# Side chains at the interface of a ClpX-type ZB domain and its minibinder

The target is a ClpX-type ZB domain-containing protein from a Phycisphaerales bacterium, or possibly one domain of it: MHDETSTGNDFFRCDFCLRGWREELPMVEGHKGSLICMECLTDACREVVIQRAGIAHEEITACTLCLQHRESQYWQRADYDHDAPGAPDLAQAQLSPAAICEQCIIQCAGMMEKDPDTNWVRPG

The starting design is a minibinder of 65 residues: SEEEMIEALIKKFKGDVEGLDAKKAELKEKYKNDPEKLKEITRVFFAVKYIFMRAKLYFLFKSLQ

Modelled complex:
Amino acid sequence: MHDETSTGNDFFRCDFCLRGWREELPMVEGHKGSLICMECLTDACREVVIQRAGIAHEEITACTLCLQHRESQYWQRADYDHDAPGAPDLAQAQLSPAAICEQCIIQCAGMMEKDPDTNWVRPG
Amino acid sequence: SEEEMIEALIKKFKGDVEGLDAKKAELKEKYKNDPEKLKEITRVFFAVKYIFMRAKLYFLFKSLQ
């Protein structure tokens, strides 16, 4: 998401974990300013692509990145690291409704692993 | 025009996001009693900041690039 009220790099926030953008936390933008960060992508790859433990598509309205309802598994952030760099100043845990479909997970992973400057390694 | 302001800010700040944020804050204080000017400042500075910062992103679809 694009945070119009922020100063500095928090202008870009991951829609899943709500962390602000930083040099060591690359992000992929989908439609309507949607963002997934590298760390959420790692967890999404692990849980959906490797473990096949994603969310059934019947429980999801649409993918946050592509805006489509694909008949595949989806991923959502279940846990927040409130101590992570760029985490918001929320006093309470607040689950994001953002969901990413398997096809978008695979496409984002392909983009991240092609750029050696990310130092990102696809899980599995 | 807003387009001319955007172009001028791009040329002046040349990607300096911290300087851009500081200038936005200065103008919002100067025009704090002018709601239409505040809306214009918000739209214009948002557009410039996105232009500066979008180079740091990856884009899932070609139409976004």

The site has two main parts. The binder's second and third helices meet the target's N-terminal segment, including His2, Glu4, Gly8, Phe11 and Phe12. The binder's C-terminal tail runs along a target strand, making backbone hydrogen bonds with Met27 and Glu29, and reaches toward Leu65, Cys66 and the helix bearing Cys104 and Cys108.

Every structure here is a model, and every effect on binding is a prediction from such models, with nothing measured. Each candidate carries one swap and is compared with the baseline, the best design so far.

## Phe59 and the helical contacts

Is F59V good or bad for binding? Bad, according to the prediction. In the binder's tail, Phe59 rests against the target's Glu29, and with valine the model cannot place the binder reliably. A short, branched side chain may cover less of the strand, though that lone contact hardly explains the loss.

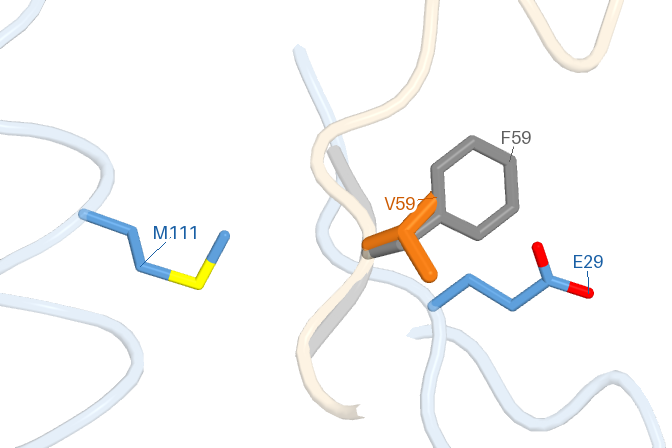
F59V near the target's Glu29 and Met111, with the old side chain in gray, the new one in orange and target residues in blue. The close-ups each come from a single predicted structure, whose polar contacts are dashed; the text follows the consensus of the predictions, so the two can differ.

Does D21V make this a weaker binder? Yes, it is predicted to be much weaker. Asp21, in the binder's second helix, forms a hydrogen bond with the backbone of the target's Gly8. Valine has no polar side-chain atoms to make that bond, which may be why the candidate finds no dependable position.

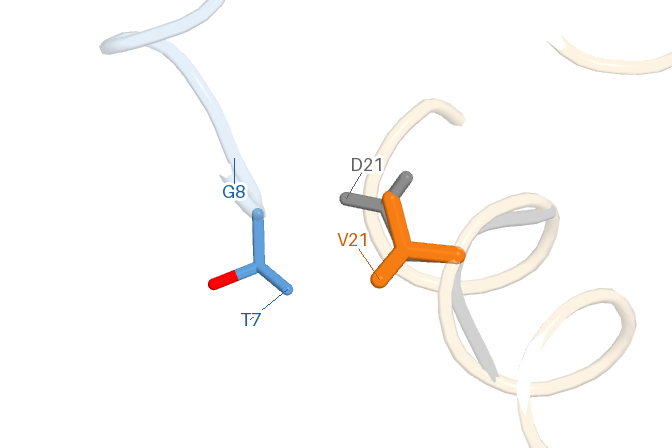
D21V laid onto the baseline's pose, beside the target's Thr7 and Gly8.

Suppose we can afford only swaps that improve binding: does Y50E qualify? It does not; predicted binding falls sharply. From the third helix, Tyr50 lies against the target's His2, Phe11 and Phe12 and hydrogen-bonds to Glu29. The candidate's placement is uncertain, but glutamate would remove a ring from an aromatic cluster and bring a negative charge close to another.

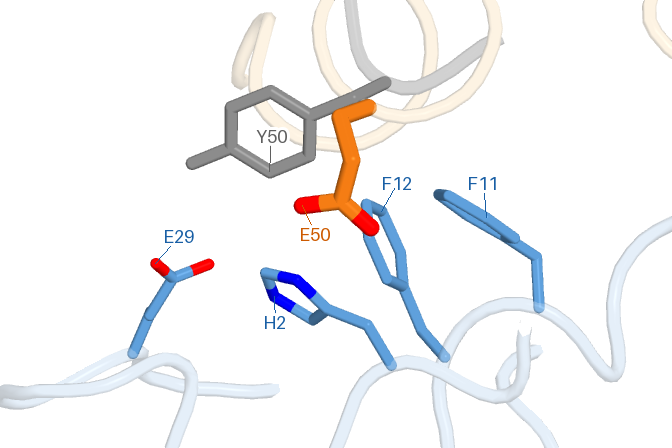
Y50E overlaid on the baseline's pose, among the target's His2, Phe11, Phe12 and Glu29.

Should we expect K56E to keep, gain or lose binding? It is likely to lose a great deal. Lys56, at the end of the third helix, leans on the target's Trp21, and the glutamate version yields no trustworthy complex. A tryptophan ring suits lysine's long chain and positive charge, and reversing that charge probably also sits poorly with this acidic target.

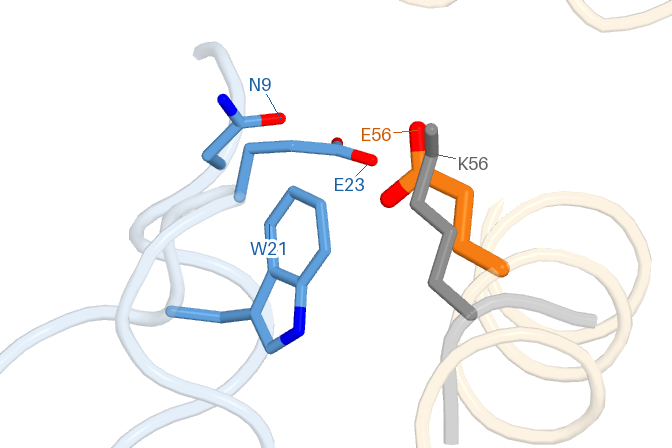
K56E superimposed on the baseline's pose, with the target's Asn9, Trp21 and Glu23.

## The tail and the helix that leads into it

Good or bad for binding: Y58H? The modelled effect is bad. The binder's Tyr58 pairs its backbone with the target's Met27 and Glu29, touches Pro26, Val28, Met112, Asp115 and Thr118, and hydrogen-bonds to Asp115. With histidine the docking becomes uncertain, perhaps because the shorter side chain cannot reach that aspartate.

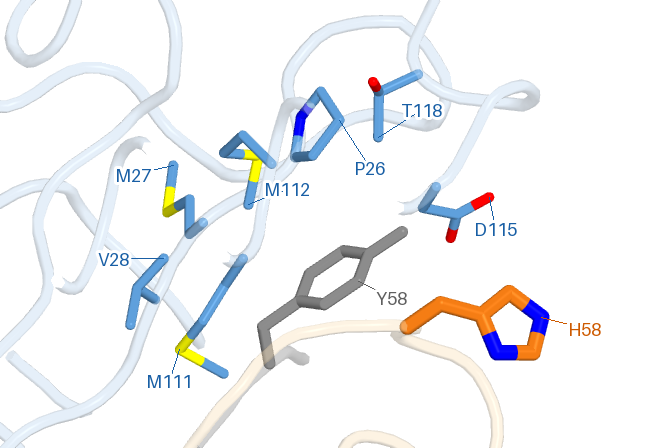
Y58H set on the baseline's pose, with the target's Pro26, Val28, Met112, Asp115 and Thr118 among the residues drawn.

Does F61Y weaken the binder? Yes, the prediction is weaker binding. Further along the tail, Phe61 fits against the target's Gly30, His31, Leu65 and Cys66. Tyrosine adds only a hydroxyl, yet no convincing arrangement emerges, which suggests that this spot has little room or no partner for a polar tip.

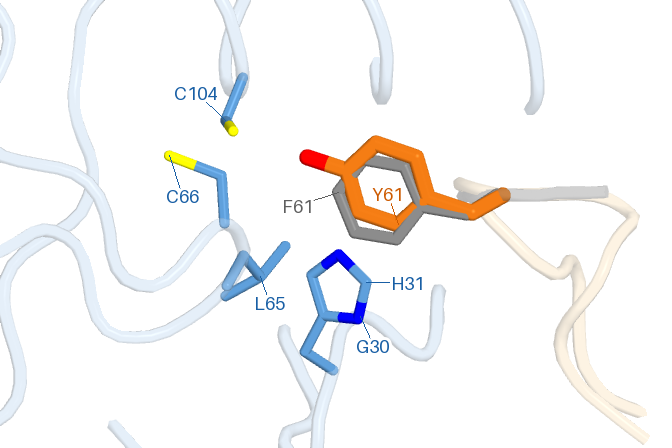
F61Y beside the target's Gly30, His31, Leu65, Cys66 and Cys104.

If only gains are worth paying for, does L57K make the cut? No; computed binding drops steeply. Leu57, at the start of the tail, nestles against the target's Phe12, Glu29 and Leu35. Lysine might seem a partner for Glu29, but the model cannot settle the complex. The likely cost is putting a charge between two hydrophobic neighbors.

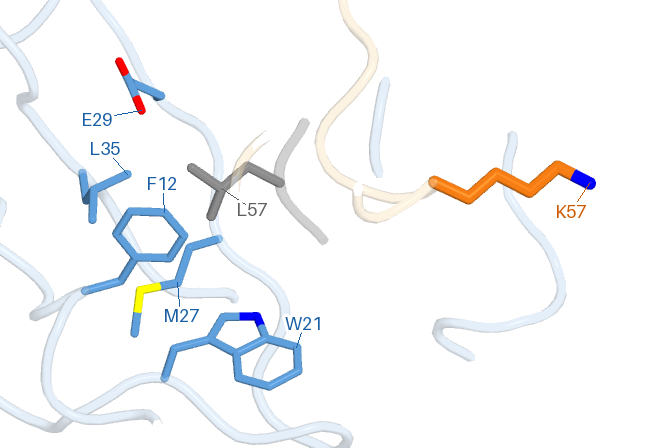
L57K laid onto the baseline's pose, near the target's Phe12, Trp21, Met27, Glu29 and Leu35.

Will M53H keep, gain or lose binding? Expect a large loss. Met53, in the third helix, contacts the target's Asn9, Phe11 and Phe12, while the histidine candidate has no well-defined binding mode. Flexible, nonpolar methionine can presumably mold itself to the two phenylalanines as a rigid, polar ring cannot.

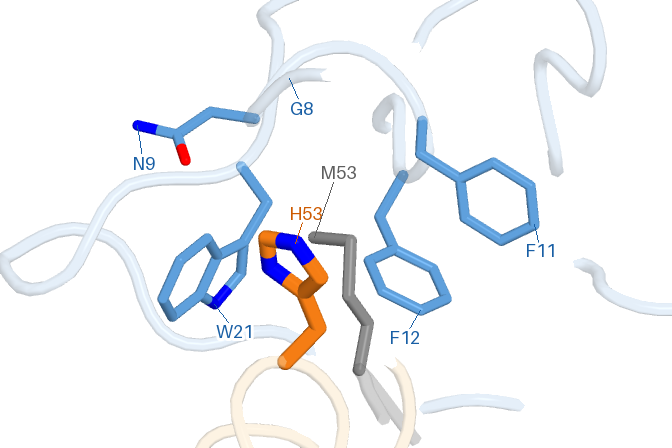
M53H with the target's Gly8, Asn9, Phe11, Phe12 and Trp21.

Is F61A good or bad for binding? Very bad, as modelled. Alanine leaves just a methyl group where the binder's ring meets the target's Gly30, His31, Leu65 and Cys66, and the complex is no longer placed with confidence. Being nonpolar is apparently not enough here without the bulk to cover the surface.

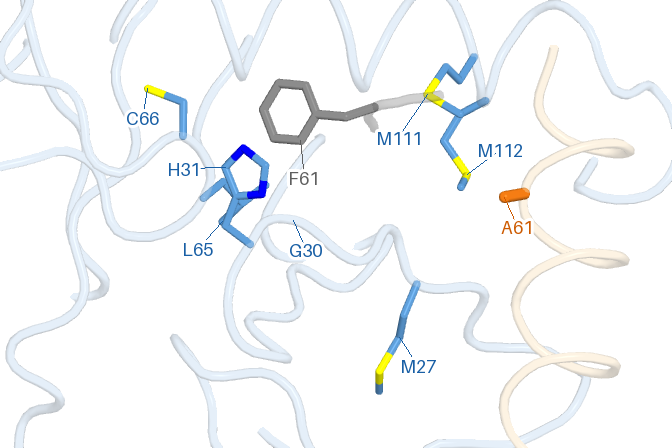
F61A overlaid on the baseline's pose, with target residues including Gly30, His31, Leu65 and Cys66.

Does L60F give a weaker binder? Yes, far weaker in the prediction. The binder's Leu60 makes a backbone hydrogen bond with the target's Glu29 and tucks among Leu65, Cys104, Gln107 and Cys108. There is no reliable structure for phenylalanine, but the larger ring may overfill this pocket and pull the tail off the strand.

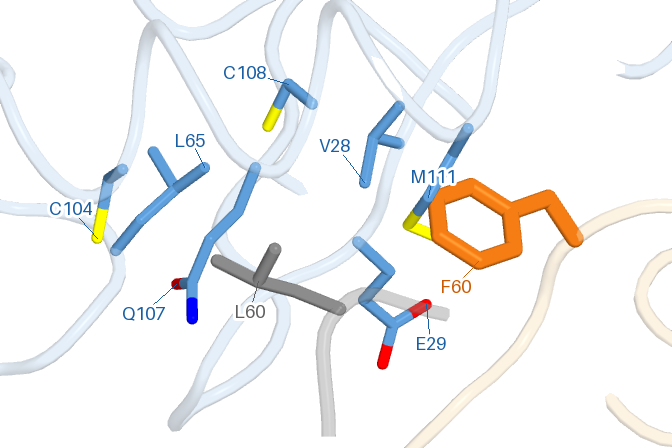
L60F superimposed on the baseline's pose, with target residues including Glu29, Leu65, Cys104, Gln107 and Cys108.

## The target's N-terminal segment and strand edge

With a budget for improvements alone, does F46Y qualify? It does; predicted binding rises greatly. In the third helix, Phe46 lies against the target's His2, Glu4 and Phe11. Tyrosine keeps all three contacts and adds a hydrogen bond to His2, so a polar group seems to suit this partly polar patch.

Elsewhere, the binder's Tyr50 now presses against Glu29 and Lys56 gains a backbone hydrogen bond to Trp21, while Lys49 loses its bond to Gly8. F46Y enters the baseline.

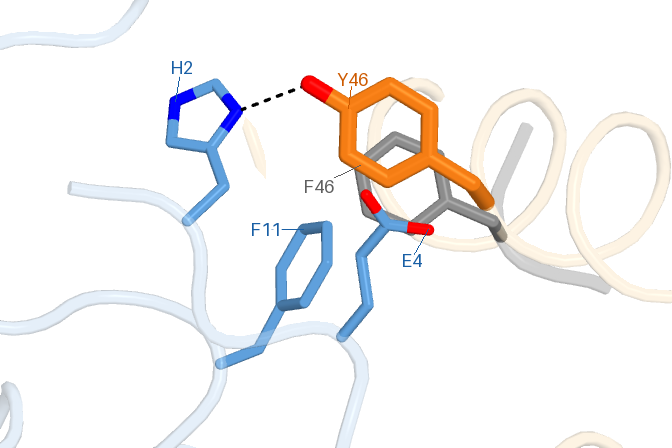
F46Y against the target's His2, Glu4 and Phe11.

On this new baseline, should Y58H keep, gain or lose binding? It is likely to lose heavily. Tyr58 still spans the target's strand and Asp115, and histidine again leaves the binder's position unresolved. Having tyrosine at position 46 does not rescue the swap.

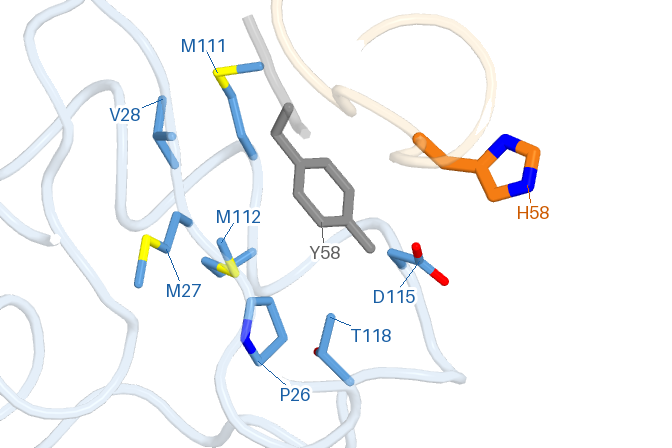
Y58H laid onto the Tyr46 baseline's pose, near target residues including Met27, Val28, Met112 and Asp115.

Good or bad for binding: F61M? The prediction is very bad. In this baseline the binder's Phe61 touches the target's Gly30, His31 and Cys66, and methionine gives no credible complex. It is large and hydrophobic, but may lack the flat face needed to lie over a glycine.

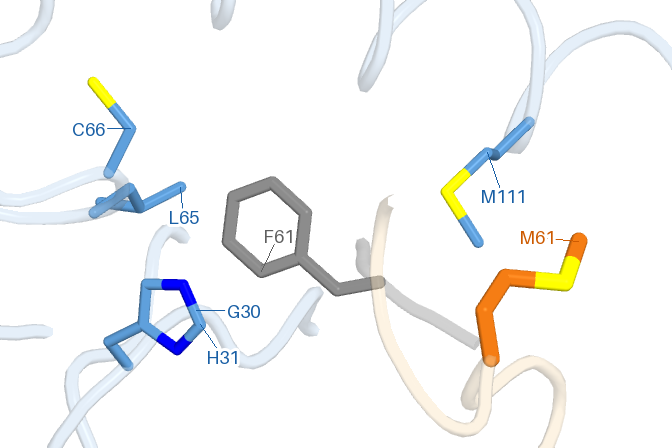
F61M set on the baseline's pose, beside the target's Gly30, His31, Leu65, Cys66 and Met111.

Does Y58K make the binder weaker? No, it is predicted to be stronger. Lysine preserves the backbone bonds to the target's Met27 and Glu29 and the contacts with Val28, Met112 and Asp115. It gives up Pro26 and Thr118, but forms a salt bridge with Asp115 where tyrosine made a hydrogen bond.

Reach and charge plausibly matter more here than a ring, which would also explain the result for short, mostly uncharged histidine. Y58K joins F46Y in the baseline.

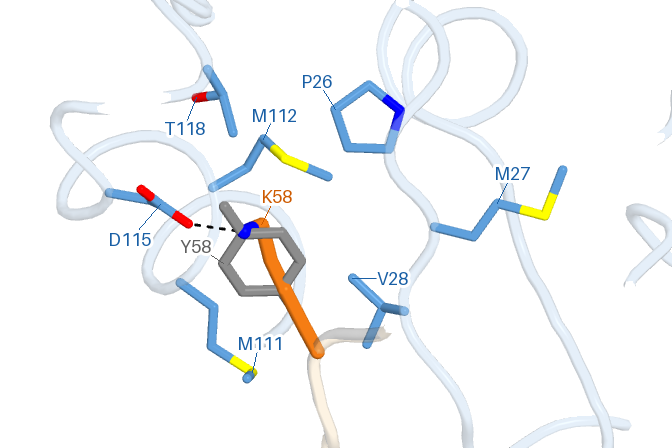
Y58K with target residues including Pro26, Val28, Met112, Asp115 and Thr118.

If we fund only better binding, does F59V qualify on this baseline? It does not; computed binding goes far down. Where Phe59 rests on the target's Glu29, valine only grazes Glu29 and Met111.

The binder's Arg54 gains a salt bridge to Glu29, Leu60 meets Val28 and Leu64 meets His31. However, Leu60 loses Leu65 and Cys104, and Lys56 loses its backbone bond to Trp21. The ring at position 59 may therefore help hold its neighbors in place.

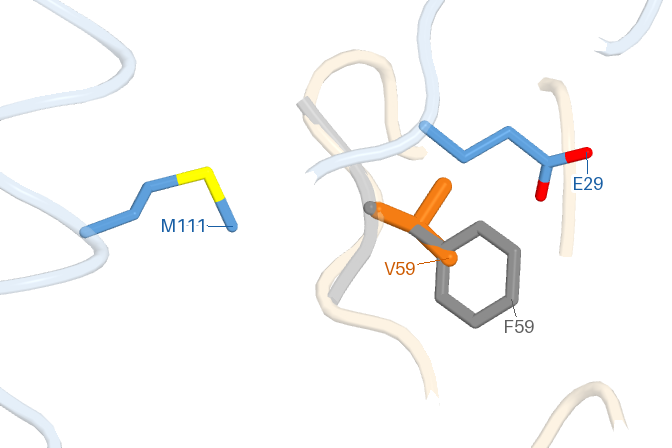
F59V in the Tyr46 and Lys58 background, next to the target's Glu29 and Met111.

Would you expect Y46H to keep, gain or lose binding? It is likely to gain. In the current baseline, Tyr46 hydrogen-bonds to the target's His2 and touches His2 and Phe11. Histidine retains these interactions and adds both contact and a hydrogen bond with Glu4, which the binder's Thr42 now reaches too.

Two ring nitrogens can serve two polar partners, and that may account for the progression from phenylalanine through tyrosine to histidine. His46 replaces Tyr46 in the baseline.

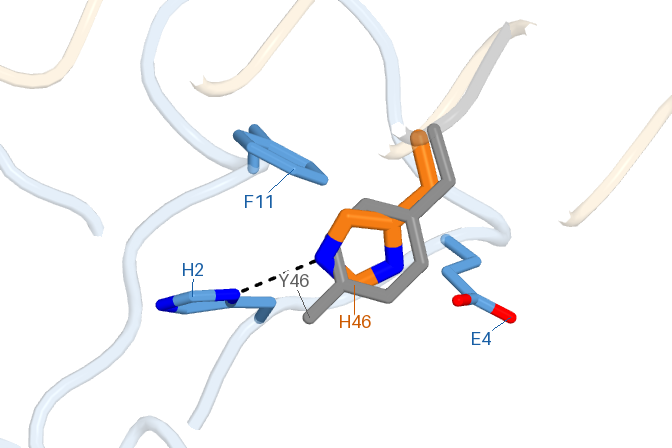
Y46H among the target's His2, Glu4 and Phe11.

With His46 and Lys58 in place, is F61M good or bad for binding? Very bad, by the prediction. Methionine keeps Phe61's contacts with the target's Gly30 and Leu65, but leaves His31 and Cys66 for Cys104 and Cys108, and its backbone bonds to Glu29.

The binder's Phe59 gains contact with Val28 and a backbone bond to Glu29, while Lys58 gains a bond to Thr118 and loses its backbone bond to Met27. Thr42 parts from Glu4, and Lys49 loses a bond to Gly8 that this baseline has regained. The tail appears to slip along the strand, with methionine entering the pocket that Leu60 fills in the baseline.

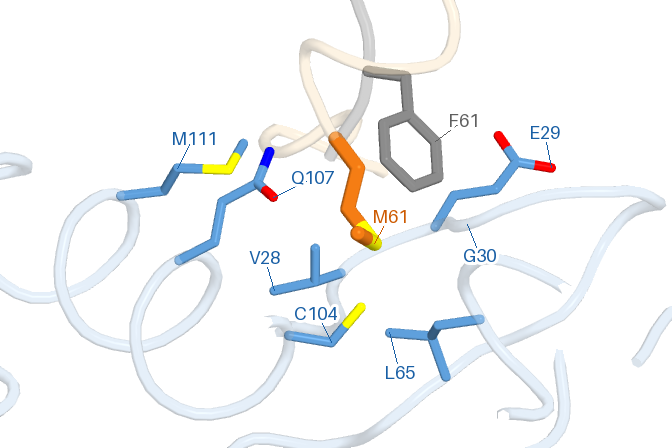
F61M near target residues including Glu29, Gly30, Leu65 and Cys104.

## The whole interface

The best design carries F46H, reached by way of tyrosine, and Y58K. Its modelled interface is confident, and it is predicted to bind far better than the start.

Its sequence is: SEEEMIEALIKKFKGDVEGLDAKKAELKEKYKNDPEKLKEITRVFHAVKYIFMRAKLKFLFKSLQ

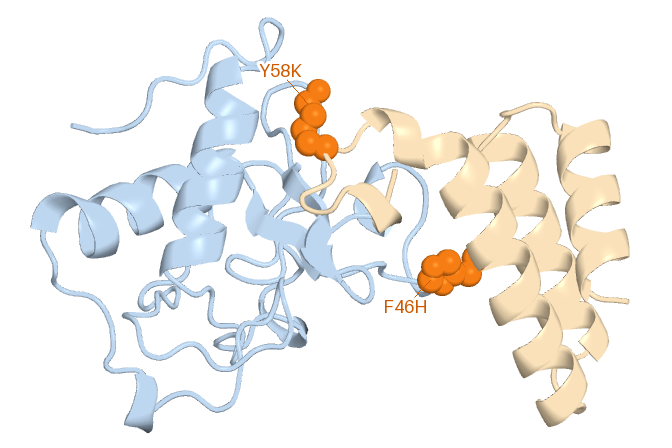
The final complex, with the target in pale blue, the binder in pale orange and the side chains that differ from the start as orange spheres.

What does this target want from a binder? Along its N-terminal segment, the predictions favor a hydrogen-bonding ring at binder position 46, with histidine the best of those tried, and Asp21 to engage the backbone of the target's Gly8. They favor Tyr50, Met53 and Leu57 around the target's Phe11 and Phe12, and Lys56 against Trp21.

Along the strand, they favor a tail whose backbone pairs with the target's Met27 and Glu29. That tail needs a long, positive side chain at position 58 for Asp115, leucine at 60 for the pocket by Cys104 and Cys108, and phenylalanines at 59 and 61.

The predictions argue against valine at 21 or 59, negative charge at 50 or 56, histidine at 53 or 58, lysine at 57 and a bulky ring at 60. At 61, tyrosine, alanine and methionine all fall short. Added polarity is favored where a target partner is within reach and the surrounding packing largely survives.